Scientist: A glutamate next to an aspartate marks an acidic loop in our site on Host factor-I protein Hfq, from Cyanobacteriota. The binder is an antibody Fv, numbered sequentially along each chain.

The target sequence is: MAIEMDTSLPSIRFLQQYVKEHTPLELQTTTGDRLIGRIAWQDPIYFCLLDDEGHQYLVNRQLVVYVKPVTAPNEG

The starting design is: VH: QITLKESGPTLVKPTQTLTLTCSFSGFSLNNRKVGVGWIRQPPGKALEWLALIRRNDRESHTTSLKTRLTISKDTSKNQVVLTMTNMDPVDTATYYCARFDKGYSDIRFSADIWGQGTTVTVSS VL: ELVLTQPPSVSAAPGQKVTISCSGSSSSMKYAFISWYQQLPGTAPKLLIYDVNKRPSGIPDRFSGSKSGTSATLGITGLQTGDEADYYCGTTDTATWGWVFGGGTELTVL

The two are predicted to dock like this:
Amino acid sequence: MAIEMDTSLPSIRFLQQYVKEHTPLELQTTTGDRLIGRIAWQDPIYFCLLDDEGHQYLVNRQLVVYVKPVTAPNEG
Amino acid sequence: QITLKESGPTLVKPTQTLTLTCSFSGFSLNNRKVGVGWIRQPPGKALEWLALIRRNDRESHTTSLKTRLTISKDTSKNQVVLTMTNMDPVDTATYYCARFDKGYSDIRFSADIWGQGTTVTVSS
Amino acid sequence: ELVLTQPPSVSAAPGQKVTISCSGSSSSMKYAFISWYQQLPGTAPKLLIYDVNKRPSGIPDRFSGSKSGTSATLGITGLQTGDEADYYCGTTDTATWGWVFGGGTELTVL
């Protein structure tokens, strides 16, 4: 297999942790779509985002503006 | 005004199937921000979530009872039905239905409105 | 499977402050939106705190919520005998998109 994710990058390690922990995420695409769910799996090209209604989205990594955990609007 | 009310038998024999109906008003399950769920509480014991259903028939069930539980809805009647098979005396409890409403996140609920509960006794 | 752990009981005198903790068994709790429920004797539970620290209309500000890491806390100040109840935390388990309650905490006002 020729293509692998570079795990020395902090961004890849955060994303791997989000997958492992089932972290709820907000993800915005360059097309203006705002998606909310958890990343069920990923590869070098796509995220598989799974929302709470059972929809799966294969999201092209290159078309993502940001990924962030969904958190309470206020501090603890 | 939002209300939910549980109805069904109050006495069930072991091995029988329990069917409970939650009749609600003041909201619709055609809204992705809400769901209706069932919670039970054995006498003197903790709350136990059983199941949750959403607008697109997306269901979630507590893992330990998954094979015994079915949850369904009739959106036109504003009703949610819980079916629990193979009842046993340990299933004696007060059964509540509640509205689960999403807060800020669009993916996380709180049980914001509760029915009064119905007590179901399982005995010979 | 996310498990929420609460102390079985807490007690304090009228007028005092008490806190009730809710600890998660999984790091997914780190981002959880915790809600708290009050169950007065013989009644259905009611929502007390949602989205970690927000109060529904009609809940007095002596009830408060917070969260740090995998632990959430309900605070009650100016305790009244009418606050004697069972208190539960709850949250969505994002692994299953199901729900989970804590084991409950019995508050006694001495």

How do they meet?

Colleague: All structures and binding effects here are computed, not measured. Heavy CDR-H2 faces that acidic pair, target D52 and E53, while heavy CDR-H3 and the light loops cover the target stretches around P24, R38 and T71.

Scientist: What does heavy R55→H do in the first trial?

Colleague: It is predicted to boost binding and becomes the running best. The arginine in CDR-H2 forms a salt bridge with target E53, whereas histidine rests against that glutamate. Apparently a compact ring can serve better here than a long, charged side chain.

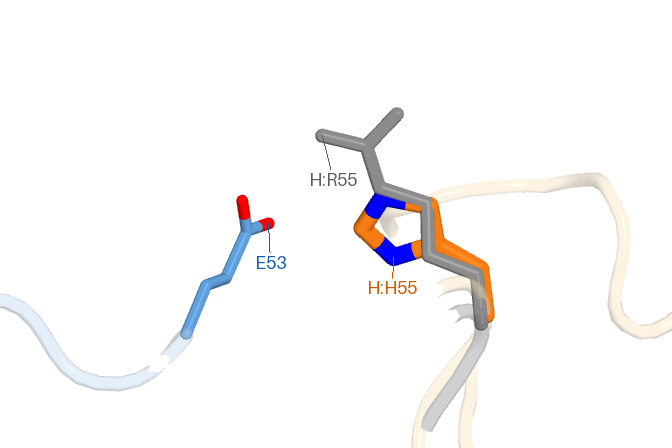
Heavy R55→H is shown beside target E53, with the old side chain gray, the new one orange and the target blue. Each close-up shows one of several predicted models, with close polar atoms joined by dashes; some don't hold up in repeat predictions, and the text doesn't count them.

Scientist: And light T94→P?

Colleague: That swap is predicted to diminish binding, so threonine stays. Proline keeps this CDR-L3 position's packing against target P24 and its backbone hydrogen bond to target R38. It has no hydroxyl or backbone NH to donate, however, and the lost hydrogen bond to the target H22 backbone is a likely cost.

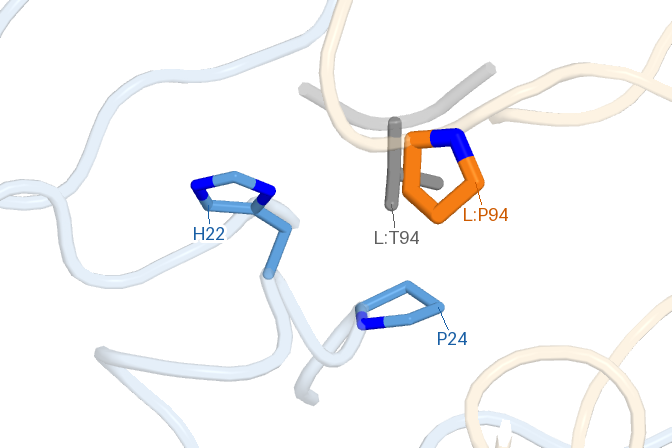
Light T94→P is shown with target H22 and P24.

Scientist: How does heavy N56→K fare?

Colleague: It is predicted to diminish binding and is dropped. Asparagine in CDR-H2 hydrogen-bonds to the backbone of target E53, while lysine finds no stable partner. Heavy H55 also loses its packing against target E53, and heavy R58 against target G54. The short amide seems better matched to this gap.

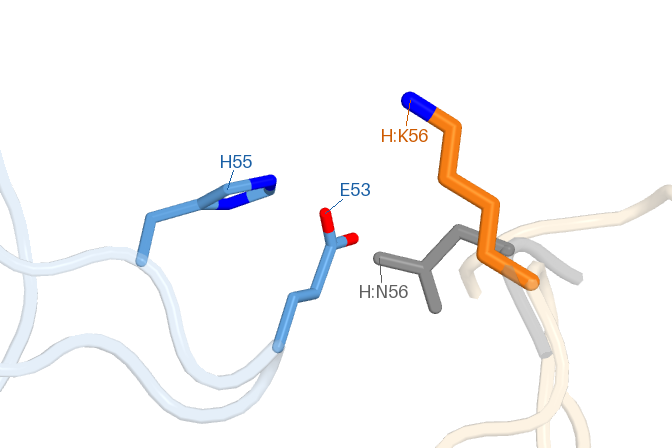
Heavy N56→K is shown with target E53 and target H55.

Scientist: What about light W97→R?

Colleague: Arginine is predicted to diminish binding greatly, so tryptophan remains. This CDR-L3 residue lies against target G37, R38, D51 and D52, and hydrogen-bonds to the backbone of target L50 and D51. The variant cannot be placed reliably, so its contacts are unknown. Replacing a broad ring with a positive charge near target R38 is plausibly unfavorable.

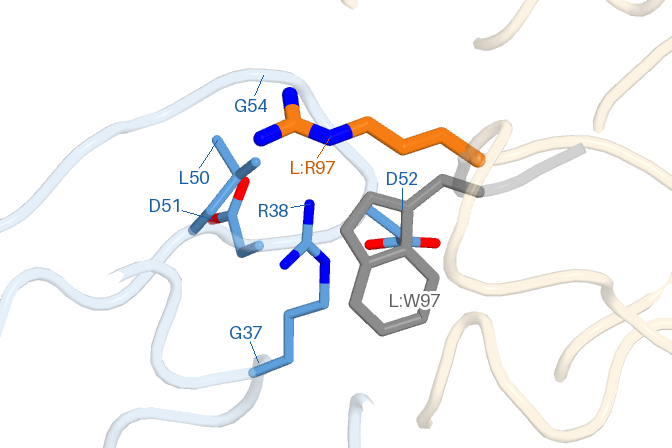
Light W97→R is laid onto the earlier design's pose, with target G37, R38, L50, D51, D52 and G54.

Scientist: What comes of light F33→Q/A95→Y?

Colleague: Predicted binding is about the same, and neither swap is kept. In CDR-L1, phenylalanine touches target T71 and A72, while glutamine touches A72 and P73. In CDR-L3, tyrosine retains alanine's contact with target H22 and backbone hydrogen bond to target R38, and adds packing against R38. Heavy I107 gains contact with target D52, and heavy R108 bonds to the target V70 backbone. The swaps may each be neutral or may cancel.

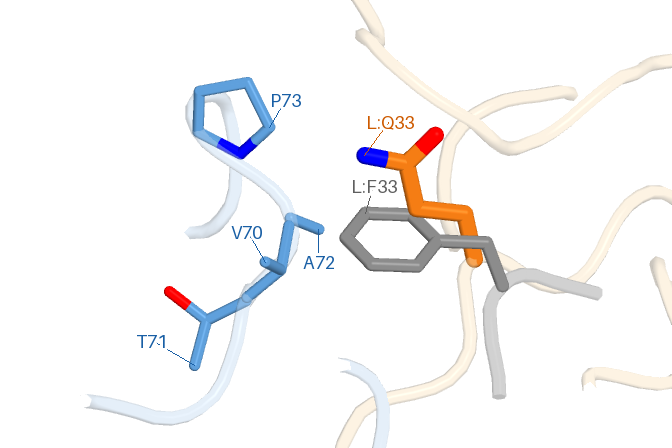
Light F33→Q is shown with target V70, T71, A72 and P73.

Scientist: And heavy Y104→F?

Colleague: It leaves predicted binding essentially unchanged, so the running best stands. Neither ring holds a steady target contact from this CDR-H3 position, which suggests the hydroxyl matters little. Nearby, heavy I107 trades target V70 for D52, and heavy R108 gains a hydrogen bond to the target V70 backbone.

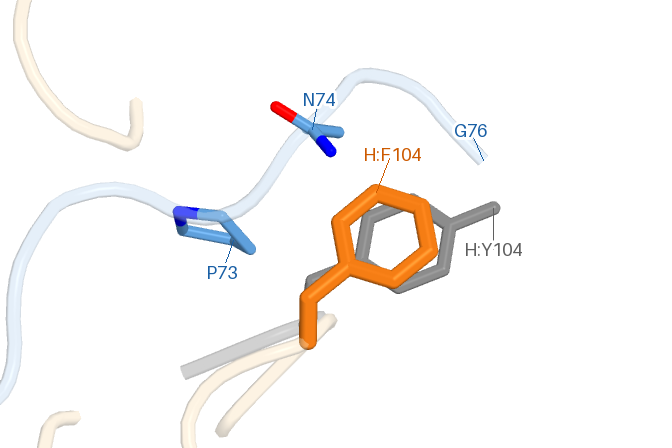
Heavy Y104→F is shown with target P73, N74 and G76.

Scientist: What happens with heavy R58→H?

Colleague: This swap is predicted to boost binding and is carried forward. Both side chains sit against target E53 and G54 from CDR-H2, so the contacts do not explain the gain. Histidine may simply give up less flexibility on settling there.

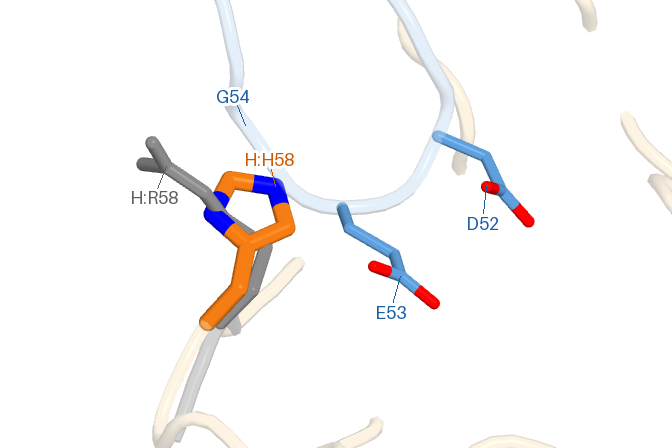
Heavy R58→H is shown with target D52, E53 and G54.

Scientist: How about heavy N56→W/light Y31→F?

Colleague: Together they are predicted to diminish binding sharply, and both are discarded. In the running best, heavy N56 bonds to the target E53 backbone, and light Y31 in CDR-L1 nestles against target T23, P24, P69 and T71. The variant has no trustworthy modelled arrangement. Tryptophan's bulk, the missing tyrosine hydroxyl or both could be responsible.

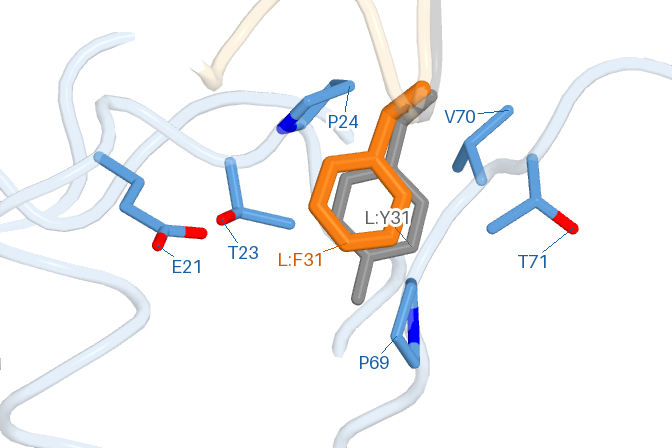
Light Y31→F is shown with target E21, T23, P24, P69, V70 and T71.

Scientist: What does heavy R54→L do?

Colleague: Leucine is predicted to boost binding and joins the running best. Arginine at this CDR-H2 position touches target D52 and E53 and hydrogen-bonds to the D52 backbone. Leucine keeps only the E53 contact, and light F33 loses contact with target P73. Those losses do not explain a gain, though a shorter, branched side chain might fit more easily.

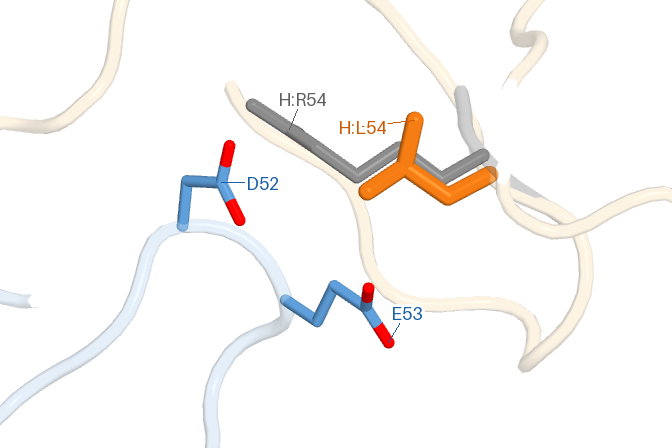
Heavy R54→L is shown with target D52 and E53.

Scientist: And the trial of heavy S60→L/Y104→S?

Colleague: The pair is predicted to boost binding, and both swaps are kept. Leucine in CDR-H2 just grazes target D52, where serine has no lasting contact, and heavy position 104 has no steady partner before or after. Heavy H55 gains a hydrogen bond to target E53, while light V52 loses its packing against target A72. The new bond may help, but neither swap can be credited alone.

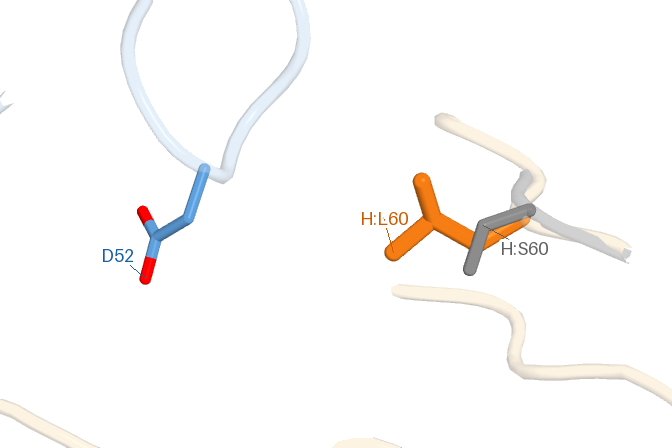
Heavy S60→L is shown with target D52.

Scientist: How does heavy L54→M compare?

Colleague: It is predicted to diminish binding, so leucine stays. Methionine reaches target D52 as well as E53. Heavy D106 gains a salt bridge to target R34 and contact with target I36, and heavy I107 meets target P24, while heavy S105 leaves target P73. Since both methionine and arginine trail leucine, I infer that long, flexible side chains suit this position less well.

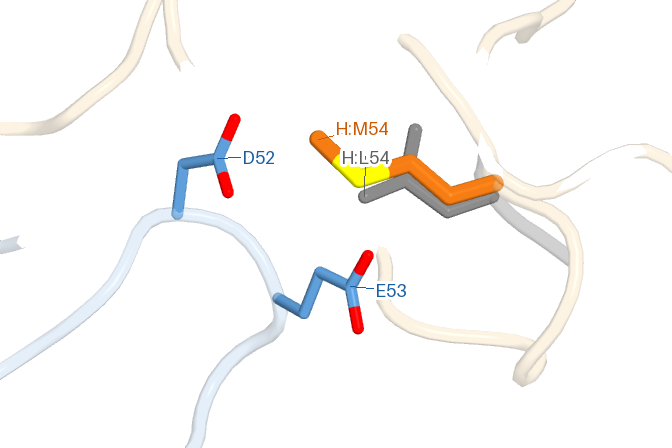
Heavy L54→M is shown with target D52 and E53.

Scientist: What about heavy H58→Y/light V52→T?

Colleague: That combination is predicted to diminish binding and is set aside. Tyrosine adds target D52 to histidine's contacts with E53 and G54. In CDR-L2, threonine loses valine's faint touch on target A72 and E75. Heavy I107 gains target I36, but light Y31 loses target T71 and light F33 loses target V70. Looser light-chain packing may be the cost, though either swap could cause it.

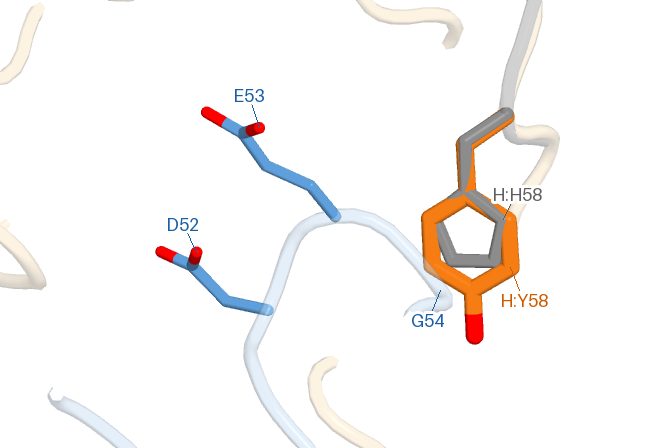
Heavy H58→Y is shown with target D52, E53 and G54.

Scientist: And light W97→F?

Colleague: Phenylalanine is predicted to diminish binding, and tryptophan is retained. The smaller ring still meets target R38, L50, D51 and D52, but loses target G37 and the hydrogen bonds to the L50 and D51 backbone. Heavy S105 also loses target P73. Taken with the arginine result, this suggests that tryptophan's breadth and its ring NH both matter.

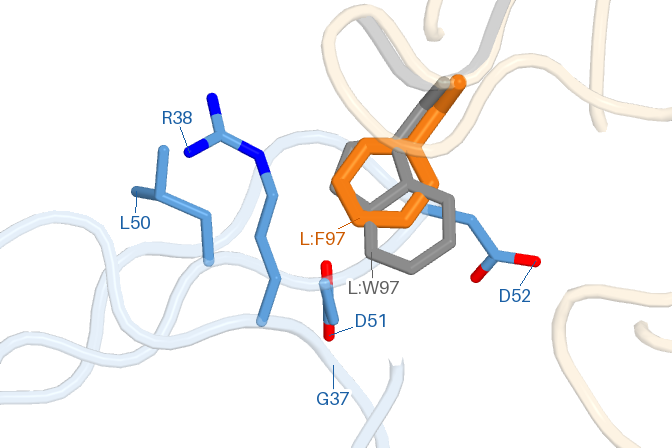
Light W97→F is shown with target G37, R38, L50, D51 and D52.

Scientist: What comes of heavy R32→E/L60→F?

Colleague: These swaps are predicted to diminish binding greatly, and neither is kept. Arginine in CDR-H1 forms a salt bridge with target E53, which glutamate only brushes. Phenylalanine skims target D52, as leucine does, and also G54. Heavy K102 gains a salt bridge to target E53 and heavy I107 gains target P24 and I36, while heavy S105 loses target P73. Repulsion from the acidic loop is a plausible cause, but the phenylalanine may contribute.

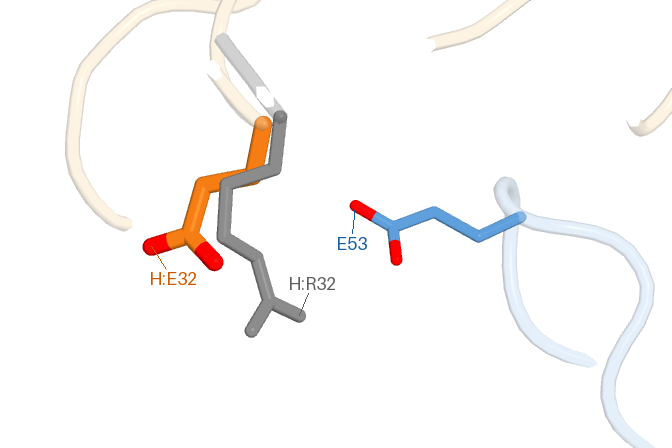
Heavy R32→E is shown with target E53.

Scientist: How does heavy I107→L fare?

Colleague: It is predicted to diminish binding, leaving isoleucine in CDR-H3. Isoleucine rests against target V70, and leucine adds target P24, I36 and D52. Heavy K102 gains a salt bridge to target E53 and heavy D106 meets target I36, while heavy S105 again loses target P73. The contacts give no clear explanation, though moving the side chain's branch may shift the loop unfavorably.

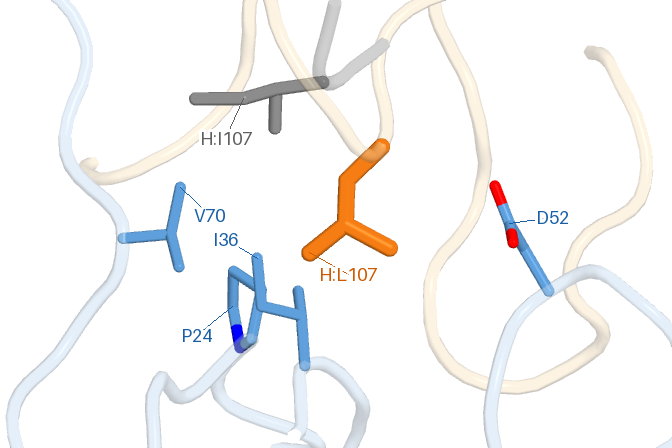
Heavy I107→L is shown with target P24, I36, D52 and V70.

Scientist: And light S28→D?

Colleague: Binding is predicted to stay about level, so serine remains. Either residue only grazes target E21 and H22 from CDR-L1, perhaps too lightly for the charge to matter. Elsewhere, light V52 gains packing against target A72, and heavy H55 loses it against target E53.

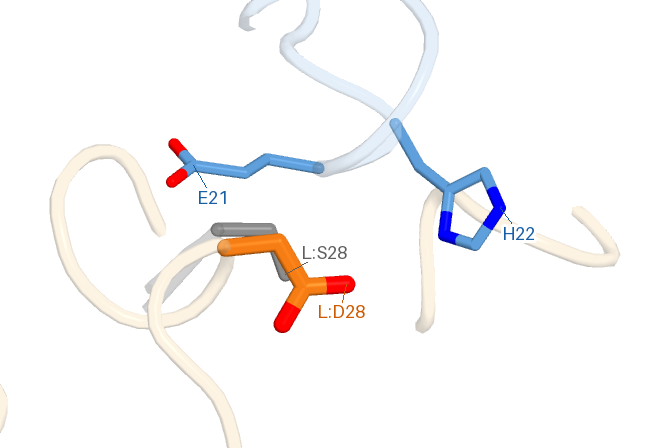
Light S28→D is shown with target E21 and H22.

Scientist: Which design comes out best overall?

Colleague: The one with heavy R54→L/R55→H/R58→H/S60→L/Y104→S and an unchanged light chain. Together, these swaps are predicted to boost binding greatly over the start.

Its sequence is: VH: QITLKESGPTLVKPTQTLTLTCSFSGFSLNNRKVGVGWIRQPPGKALEWLALILHNDHELHTTSLKTRLTISKDTSKNQVVLTMTNMDPVDTATYYCARFDKGSSDIRFSADIWGQGTTVTVSS VL: ELVLTQPPSVSAAPGQKVTISCSGSSSSMKYAFISWYQQLPGTAPKLLIYDVNKRPSGIPDRFSGSKSGTSATLGITGLQTGDEADYYCGTTDTATWGWVFGGGTELTVL

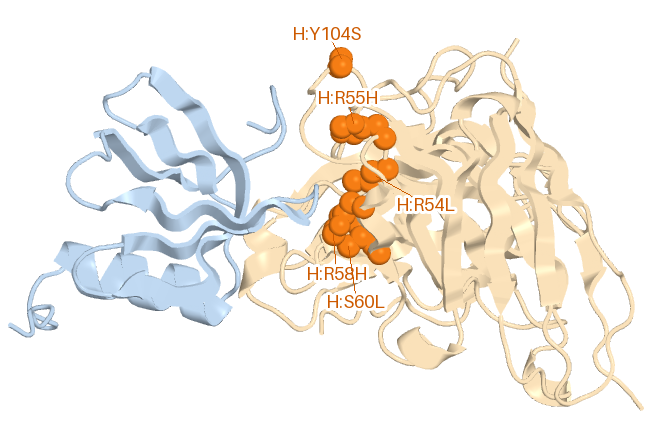
The whole final complex shows the target in pale blue and the binder in pale orange, with side chains that differ from the start as orange spheres.

Scientist: So what does this target want from a binder?

Colleague: Around target D52, E53 and G54, the predictions favor compact side chains over arginine in CDR-H2: leucine at heavy 54 and histidine at heavy 55 and 58. Asparagine at heavy 56 supplies a hydrogen bond to the target backbone. Positive charge belongs in particular places, with heavy R32 pairing with target E53 and heavy K102 with target D52 in the confidently modelled final interface.

On the light chain, the predictions favor tryptophan at 97 and threonine at 94, each combining packing with hydrogen bonding to the target backbone. Light Y31 and F33 cover the surface around target P24 and P69 to A72, although neither is varied alone, and isoleucine is preferred to leucine at heavy 107, beside target V70.

The predictions argue against giving up those backbone bonds, against long, flexible side chains at heavy 54 and 56, and probably against an acid at heavy 32. They also caution against choosing a swap just because it touches more of the target.